Engineer: The target is a tautomerase enzyme from Pseudomonadota: MPLMKIHVLKGRTSAEIEQLLDGIHQAMVTAFKVPERDLYQILNEHEPAHFRALDTGLDIPRTDKFIMVEVVTRPRSQTEKIQFYEGLCQVLHERCDIGSSDVMISMVENTDEDWSFGLGRAQFLLGDLATHRPGK

The starting binder is a nanobody, numbered sequentially along its chain: QVQLQESGGGLVQAGGSLRLSCVASGRPVSTLRTVWFRQAPGKERKFVAAISKYSIYYAESVKGRFTISRDNAKNTVHLQMNSLKPEDTAVYYCHSADFILMGDYWGKGTQVTVSS

Co-folded model of the target and the binder:
Amino acid sequence: MPLMKIHVLKGRTSAEIEQLLDGIHQAMVTAFKVPERDLYQILNEHEPAHFRALDTGLDIPRTDKFIMVEVVTRPRSQTEKIQFYEGLCQVLHERCDIGSSDVMISMVENTDEDWSFGLGRAQFLLGDLATHRPGK
Amino acid sequence: QVQLQESGGGLVQAGGSLRLSCVASGRPVSTLRTVWFRQAPGKERKFVAAISKYSIYYAESVKGRFTISRDNAKNTVHLQMNSLKPEDTAVYYCHSADFILMGDYWGKGTQVTVSS
């Protein structure tokens, strides 16, 4: 189960935002093999003065299409994470005309005990959800 | 719909070489991320190597001995395995995900056995 926090500049239409969020979910479901109903997305639109990015010295050109994607997730293998980085870029190019130079991703790992989906329950600990094994 | 078929496995003495092939159908292999995994009896599948249009990655245990490559004309990904060791004995699987159609594809596997 990933929680997605998406940061963009203001200026996209509602239709463009919908395509962006749908594309991110498509890439997440495909890379991590989670159910399609594992959907938690927070979109944050920023004024340019409040959204600063350079290139980490890697000579990566950014445009006003630049996005930052924060992912909070239970453990994923190295190959699954890389699959998400590449797959997200593929989907966002195809569906949103966003180039790979405009996609920045950072992941935060947590565990089963760090999740409550509601009702005050830790559903992974209580066995209310089928568990996905990392690396499969 | 993507189908993957492995071949090239067999029995080889330690220090020997094998070349595995993963033939794709349904989509150009140039548009796929293709991953080799291996699974020893009673163990979890483990990452070996991956190739995509972005990059090539190797597991530490195979760096310098294995080479992954792509032949777009034959729609095939190869894994050249040199300096084989008994611990390389496993069933080798190729895998790809299709991010546009949301597909997850596995081959049937090919056995590699390295005798001491």

Analyst: Every structure and outcome here comes from prediction rather than measurement.

Engineer: The first candidate makes binder replacements S55→K in CDR2 and G103→D in CDR3. S55 hydrogen-bonds to target E86, while G103 has no steady partner. Is this predicted to improve on the starting design?

Analyst: No, it is a large step backward, with no reliable bound structure. Losing the serine's hydrogen bond or the glycine's flexibility could be responsible.

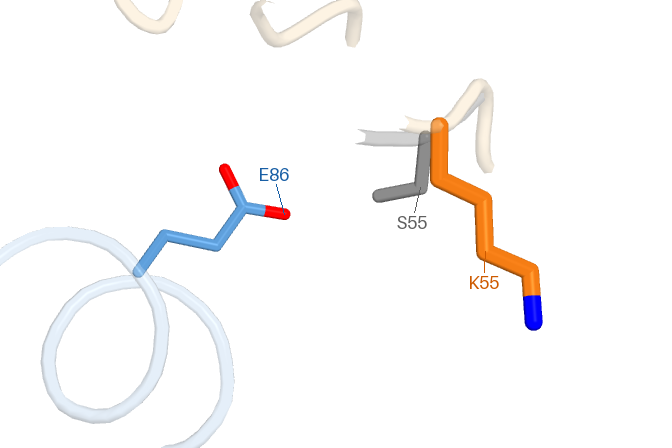
S55→K is overlaid on the earlier pose near target E86, with the old side chain gray, the new one orange and target residues blue. Here and below, any dashes link polar atoms that lie close in one sampled model; only those that persist from model to model count as bonds in the text.

Engineer: Binder F99 in CDR3 rests against target A27, T30, A31, Q83, G87 and V91, with a backbone hydrogen bond to Q26. Would F99→Y loosen the predicted grip?

Analyst: Yes, severely, and the binder cannot be placed with confidence. Tyrosine adds only a hydroxyl, so this pocket probably lacks room or a partner for it.

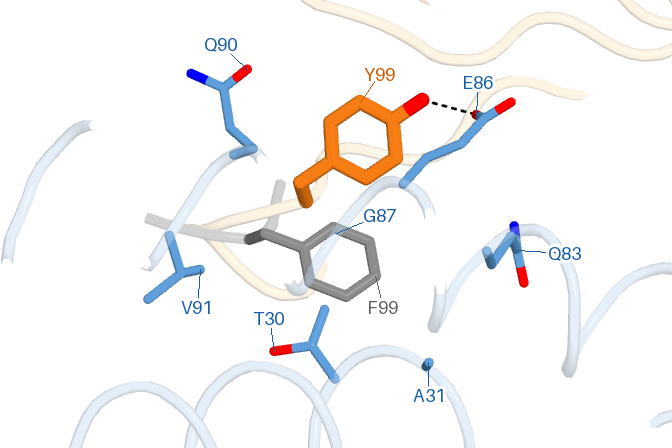
F99→Y is shown among target T30, A31, Q83, G87 and V91.

Engineer: In the binder's CDR2, S52 hydrogen-bonds to target E86 and Y54 leans against it. Before I order S52→D with Y54→R, is the pair expected to hurt binding?

Analyst: Yes, predicted binding suffers badly, and no clear arrangement emerges. Aspartate might repel the target glutamate, though the arginine could also contribute.

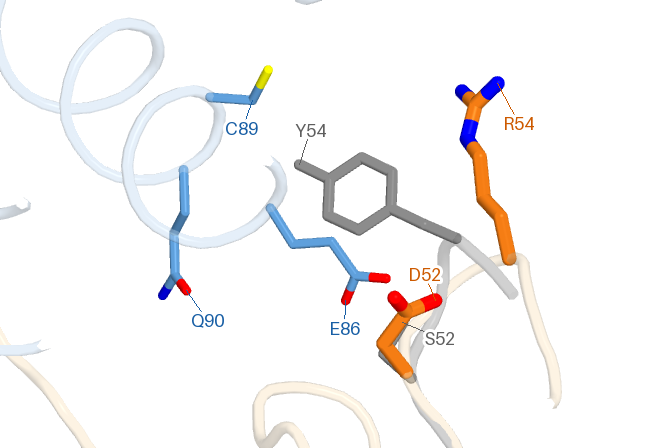
S52→D and Y54→R are overlaid on the earlier pose near target E86, C89 and Q90.

Engineer: Take H95→Q with M102→Y in CDR3. Binder H95 grazes target K33 and Q83, and M102 lies against target Q26 and V29. Is predicted binding worse?

Analyst: Yes, far worse, leaving the placement uncertain. A rigid ring may fit poorly where methionine can bend, but the two effects cannot be separated.

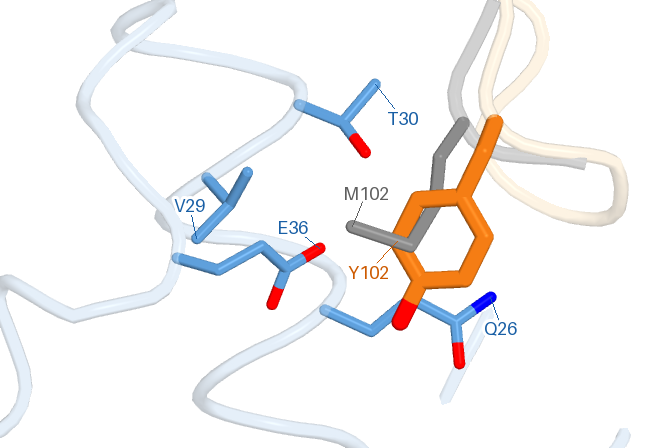
M102→Y is shown with target Q26, V29, T30 and E36.

Engineer: F99→R replaces the binder ring nestled by target A27, A31 and G87. How does the computed favourability of binding change?

Analyst: It falls sharply, with no dependable complex. Burying a charge among small, nonpolar residues is probably costly.

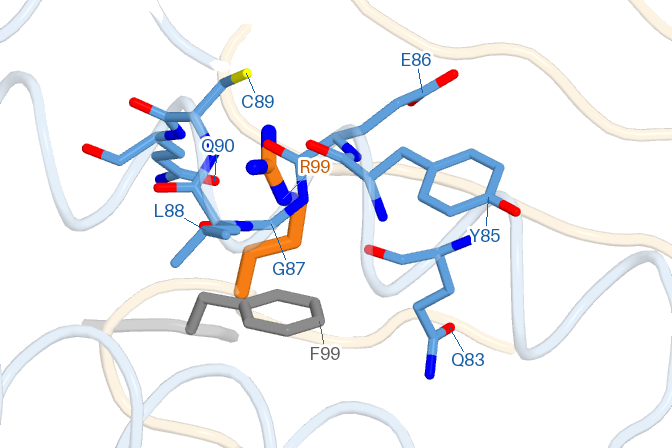
F99→R is overlaid on the earlier pose near target Q83, E86, G87 and Q90.

Engineer: Binder Y54 touches target E86, and its CDR2 neighbour Y57 touches target I82. Is Y54→R with Y57→W a predicted improvement?

Analyst: No, it is a major setback, and the new contacts are unclear. Removing one ring or enlarging the other might disturb the loop's fit.

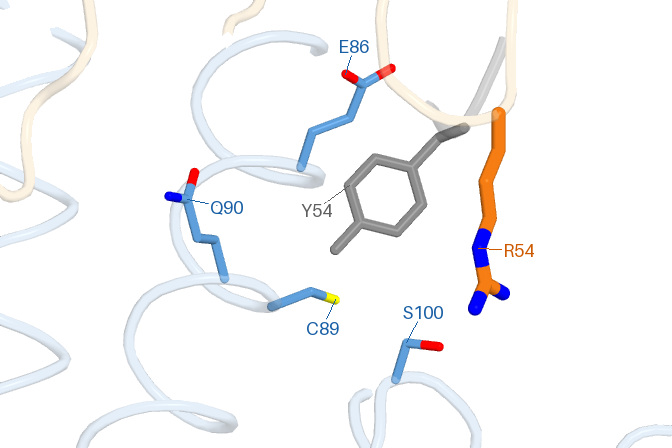
Y54→R is overlaid on the earlier pose near target E86, C89, Q90 and S100.

Engineer: Binder G103 makes no lasting target contact. Would G103→P cost any modelled grip?

Analyst: Yes, a great deal, and the binder finds no settled position. Contacts do not explain this, but proline may prevent a backbone shape that CDR3 needs.

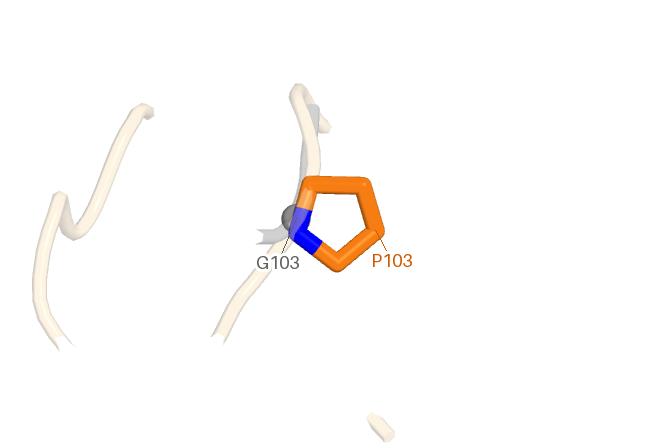
G103→P is overlaid on the earlier pose, with no target residue close enough to draw.

Engineer: Y54→R with F99→V changes the binder rings against target E86 and the pocket around target A31, respectively. Does that hurt predicted binding?

Analyst: Yes, greatly, without a trustworthy structure. Valine may underfill the pocket, though the arginine confounds that reading. The starting sequence remains the best design so far.

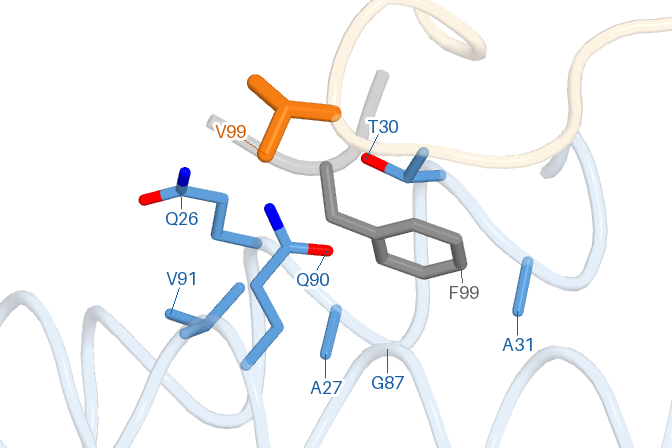
F99→V is overlaid on the earlier pose near target A27, T30, A31, G87 and V91.

Engineer: Consider R33→F with Y57→V. Binder R33 in CDR1 forms a salt bridge with target E86, hydrogen-bonds to T79 and touches I82 and Q83. Binder Y57 also meets target I82. Is this candidate predicted to bind worse?

Analyst: No, better, and both replacements carry forward. F33 lies against target Q83, E86, G87 and Q90, and V57 meets target Q78. Binder T31 and K53 gain backbone hydrogen bonds to target Q90 and E86, respectively. Binder S55 trades its bond to target E86 for contact with I82, and framework F37 leaves target T79. The loops may sit more snugly on the helix, though neither replacement earns the credit alone.

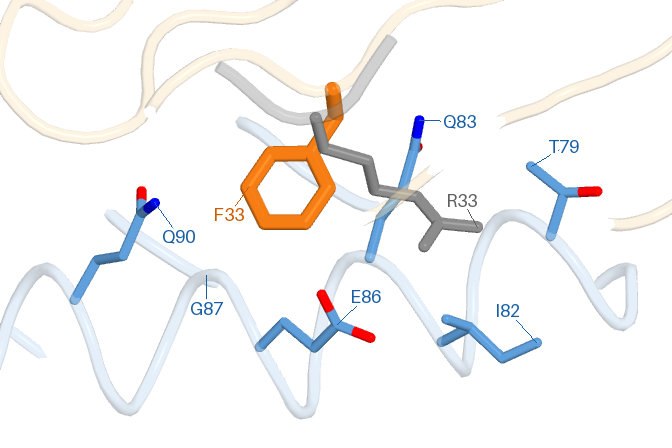
R33→F is shown with target T79, I82, Q83, E86, G87 and Q90.

Engineer: Binder K53 now has that backbone bond to target E86, and S55 touches target I82. How do K53→R and S55→Q together affect the computed favourability of binding?

Analyst: It goes down. Q55 hydrogen-bonds to target E86, but R53 only brushes target E86 and Q90, and binder T31 loses its bond. Binder V57 shifts from target Q78 to I82, while binder V35 reaches target T79. The new contacts apparently cannot make up for the lost backbone bonds.

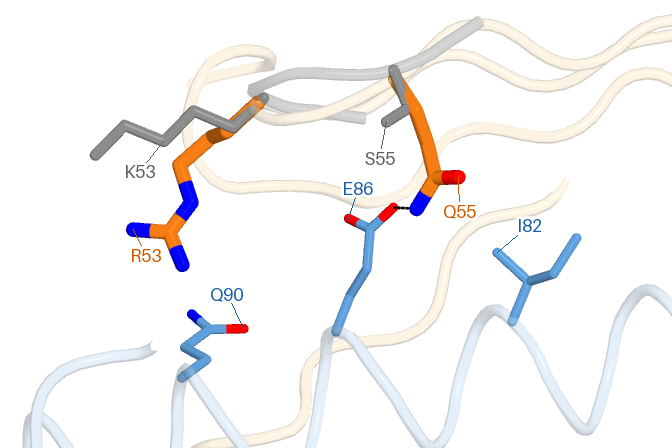
K53→R and S55→Q are shown near target I82, E86 and Q90, with the old binder overlaid on the new pose.

Engineer: Binder D98 in CDR3 only skims target T30. Is D98→K predicted to improve on the best design so far?

Analyst: No, it is a long step backward, with no convincing placement. So faint a contact explains little. Lysine might repel nearby target K33 or unsettle the loop.

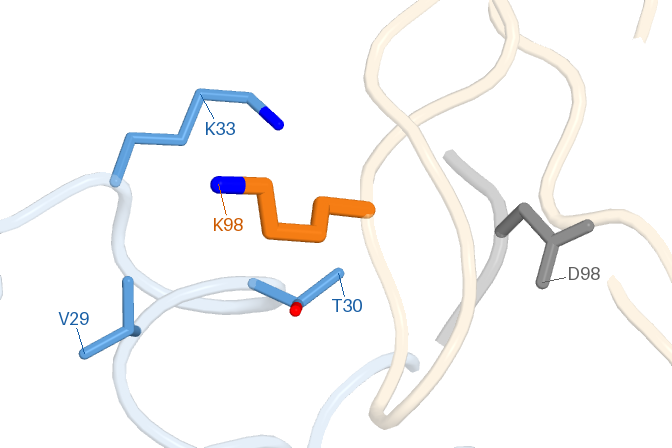
D98→K is overlaid on the earlier pose near target V29, T30 and K33.

Engineer: Binder V57 sits against target Q78. Would V57→F weaken the predicted grip?

Analyst: Yes, it loosens. F57 meets target I82 instead, and binder V35 and D104 gain packing against target T79 and K33, respectively. However, binder S55 loses its contact, and binder T31 and K53 lose their backbone bonds. The larger ring probably nudges the loops out of position.

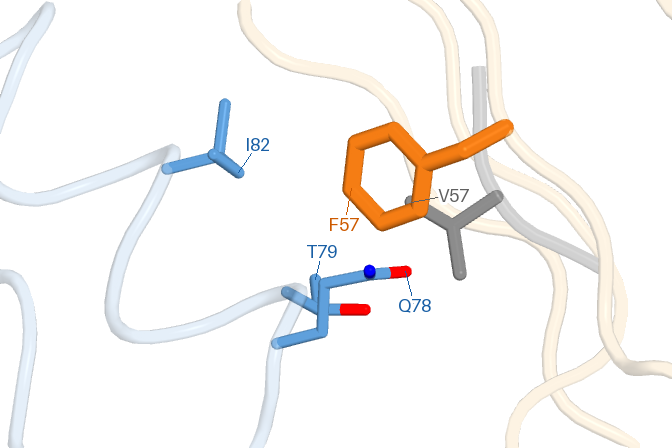
V57→F is shown with target Q78, T79 and I82.

Engineer: Binder V57 touches target Q78, and D104 in CDR3 forms a salt bridge with target K33. Before I order V57→N with D104→E, is binding expected to suffer?

Analyst: Yes, heavily. E104 keeps the bridge and adds packing against that lysine, but N57 hardly reaches target Q78 or I82, and binder S55 parts from I82. Losing valine's nonpolar contact is a plausible cause, although the longer acid may also matter.

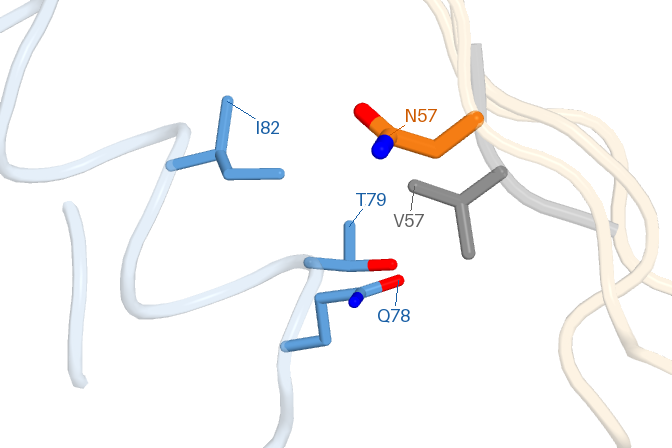
V57→N is shown with target Q78, T79 and I82.

Engineer: Binder F99 still contacts target A27, T30, A31, Q83 and G87, with its backbone bond to Q26. Is F99→K worse in predicted binding?

Analyst: Yes, much worse, and the complex is poorly defined. Like arginine, lysine probably brings charge where a nonpolar ring fits.

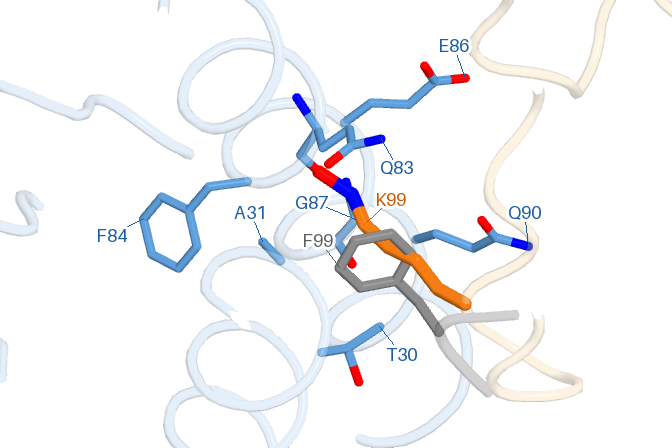
F99→K is shown among target T30, A31, Q83, F84 and G87.

Engineer: With binder F33 and V57 in place, how does F99→Y, in that same pocket, affect the computed favourability of binding?

Analyst: It drops steeply, again without a reliable structure. The same result in both backgrounds suggests that the pocket itself disfavours the hydroxyl.

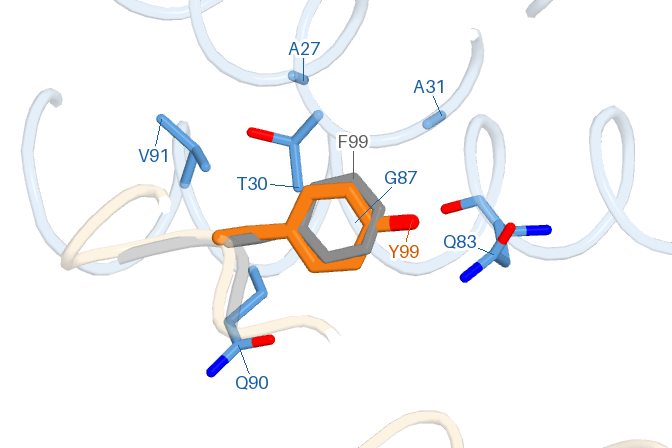
F99→Y is shown among target A27, T30, A31, Q83 and G87.

Engineer: Binder K53 has its backbone bond to target E86, and M102 touches target Q26 and V29. Is K53→N with M102→Q a predicted improvement?

Analyst: No, a step backward. N53 merely grazes target E86, while Q102 keeps target Q26 but loses V29. Either the missing bond or the reduced nonpolar contact could account for it.

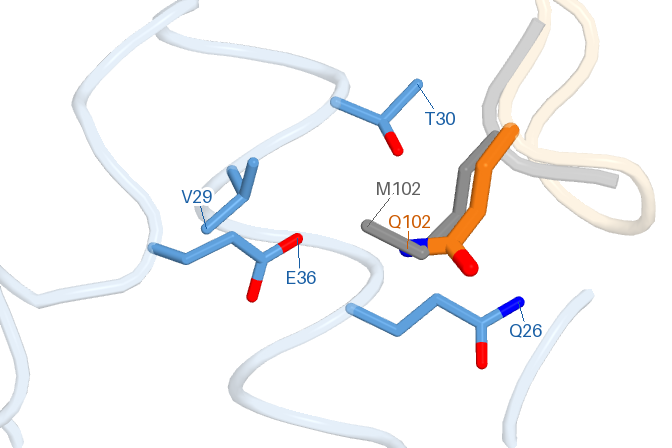
M102→Q is shown with target Q26, V29, T30 and E36.

Engineer: Binder S52 hydrogen-bonds to target E86. Would S52→T loosen the modelled grip?

Analyst: No, it tightens, and the replacement is kept. T52 retains the bond and adds contact with target I82, probably through its extra methyl group. The gain comes even though binder D104 loses its salt bridge to target K33.

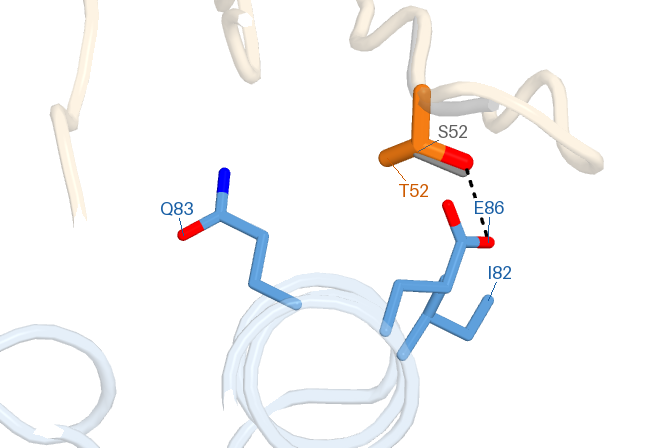
S52→T is shown with target I82, Q83 and E86.

Engineer: Which design is best overall?

Analyst: The one carrying R33→F, S52→T and Y57→V: QVQLQESGGGLVQAGGSLRLSCVASGRPVSTLFTVWFRQAPGKERKFVAAITKYSIVYAESVKGRFTISRDNAKNTVHLQMNSLKPEDTAVYYCHSADFILMGDYWGKGTQVTVSS

Its predicted binding is far better than the starting design's, with moderate confidence in the interface.

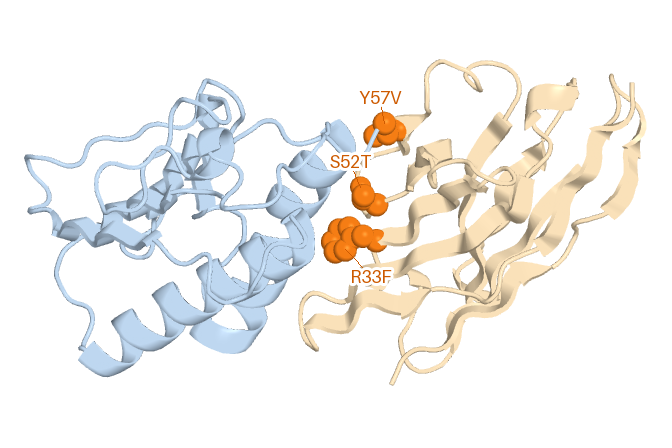
The whole final complex shows the target in pale blue and the binder in pale orange, with R33→F, S52→T and Y57→V as orange spheres.

Engineer: What does this target want from a binder?

Analyst: The predictions favour phenylalanine at binder position 99, between the target helices bearing A31 and G87. Nonpolar neighbours flank it, with binder I100 against target Q90, V91 and E94, and binder M102 against target Q26 and V29.

Along the target helix from Q78 to Q90, they favour binder F33 paired with a compact valine at 57, plus threonine at 52, which serves both target E86 and I82. Backbone hydrogen bonds from binder T31 and K53 appear worth preserving, whereas the salt bridges from binder R33 and D104 seem dispensable.

They disfavour a hydroxyl or positive charge at binder position 99, phenylalanine at 57, lysine at 98 and proline at 103. Those last two positions make little or no target contact, which suggests that preserving the shape of CDR3 matters too.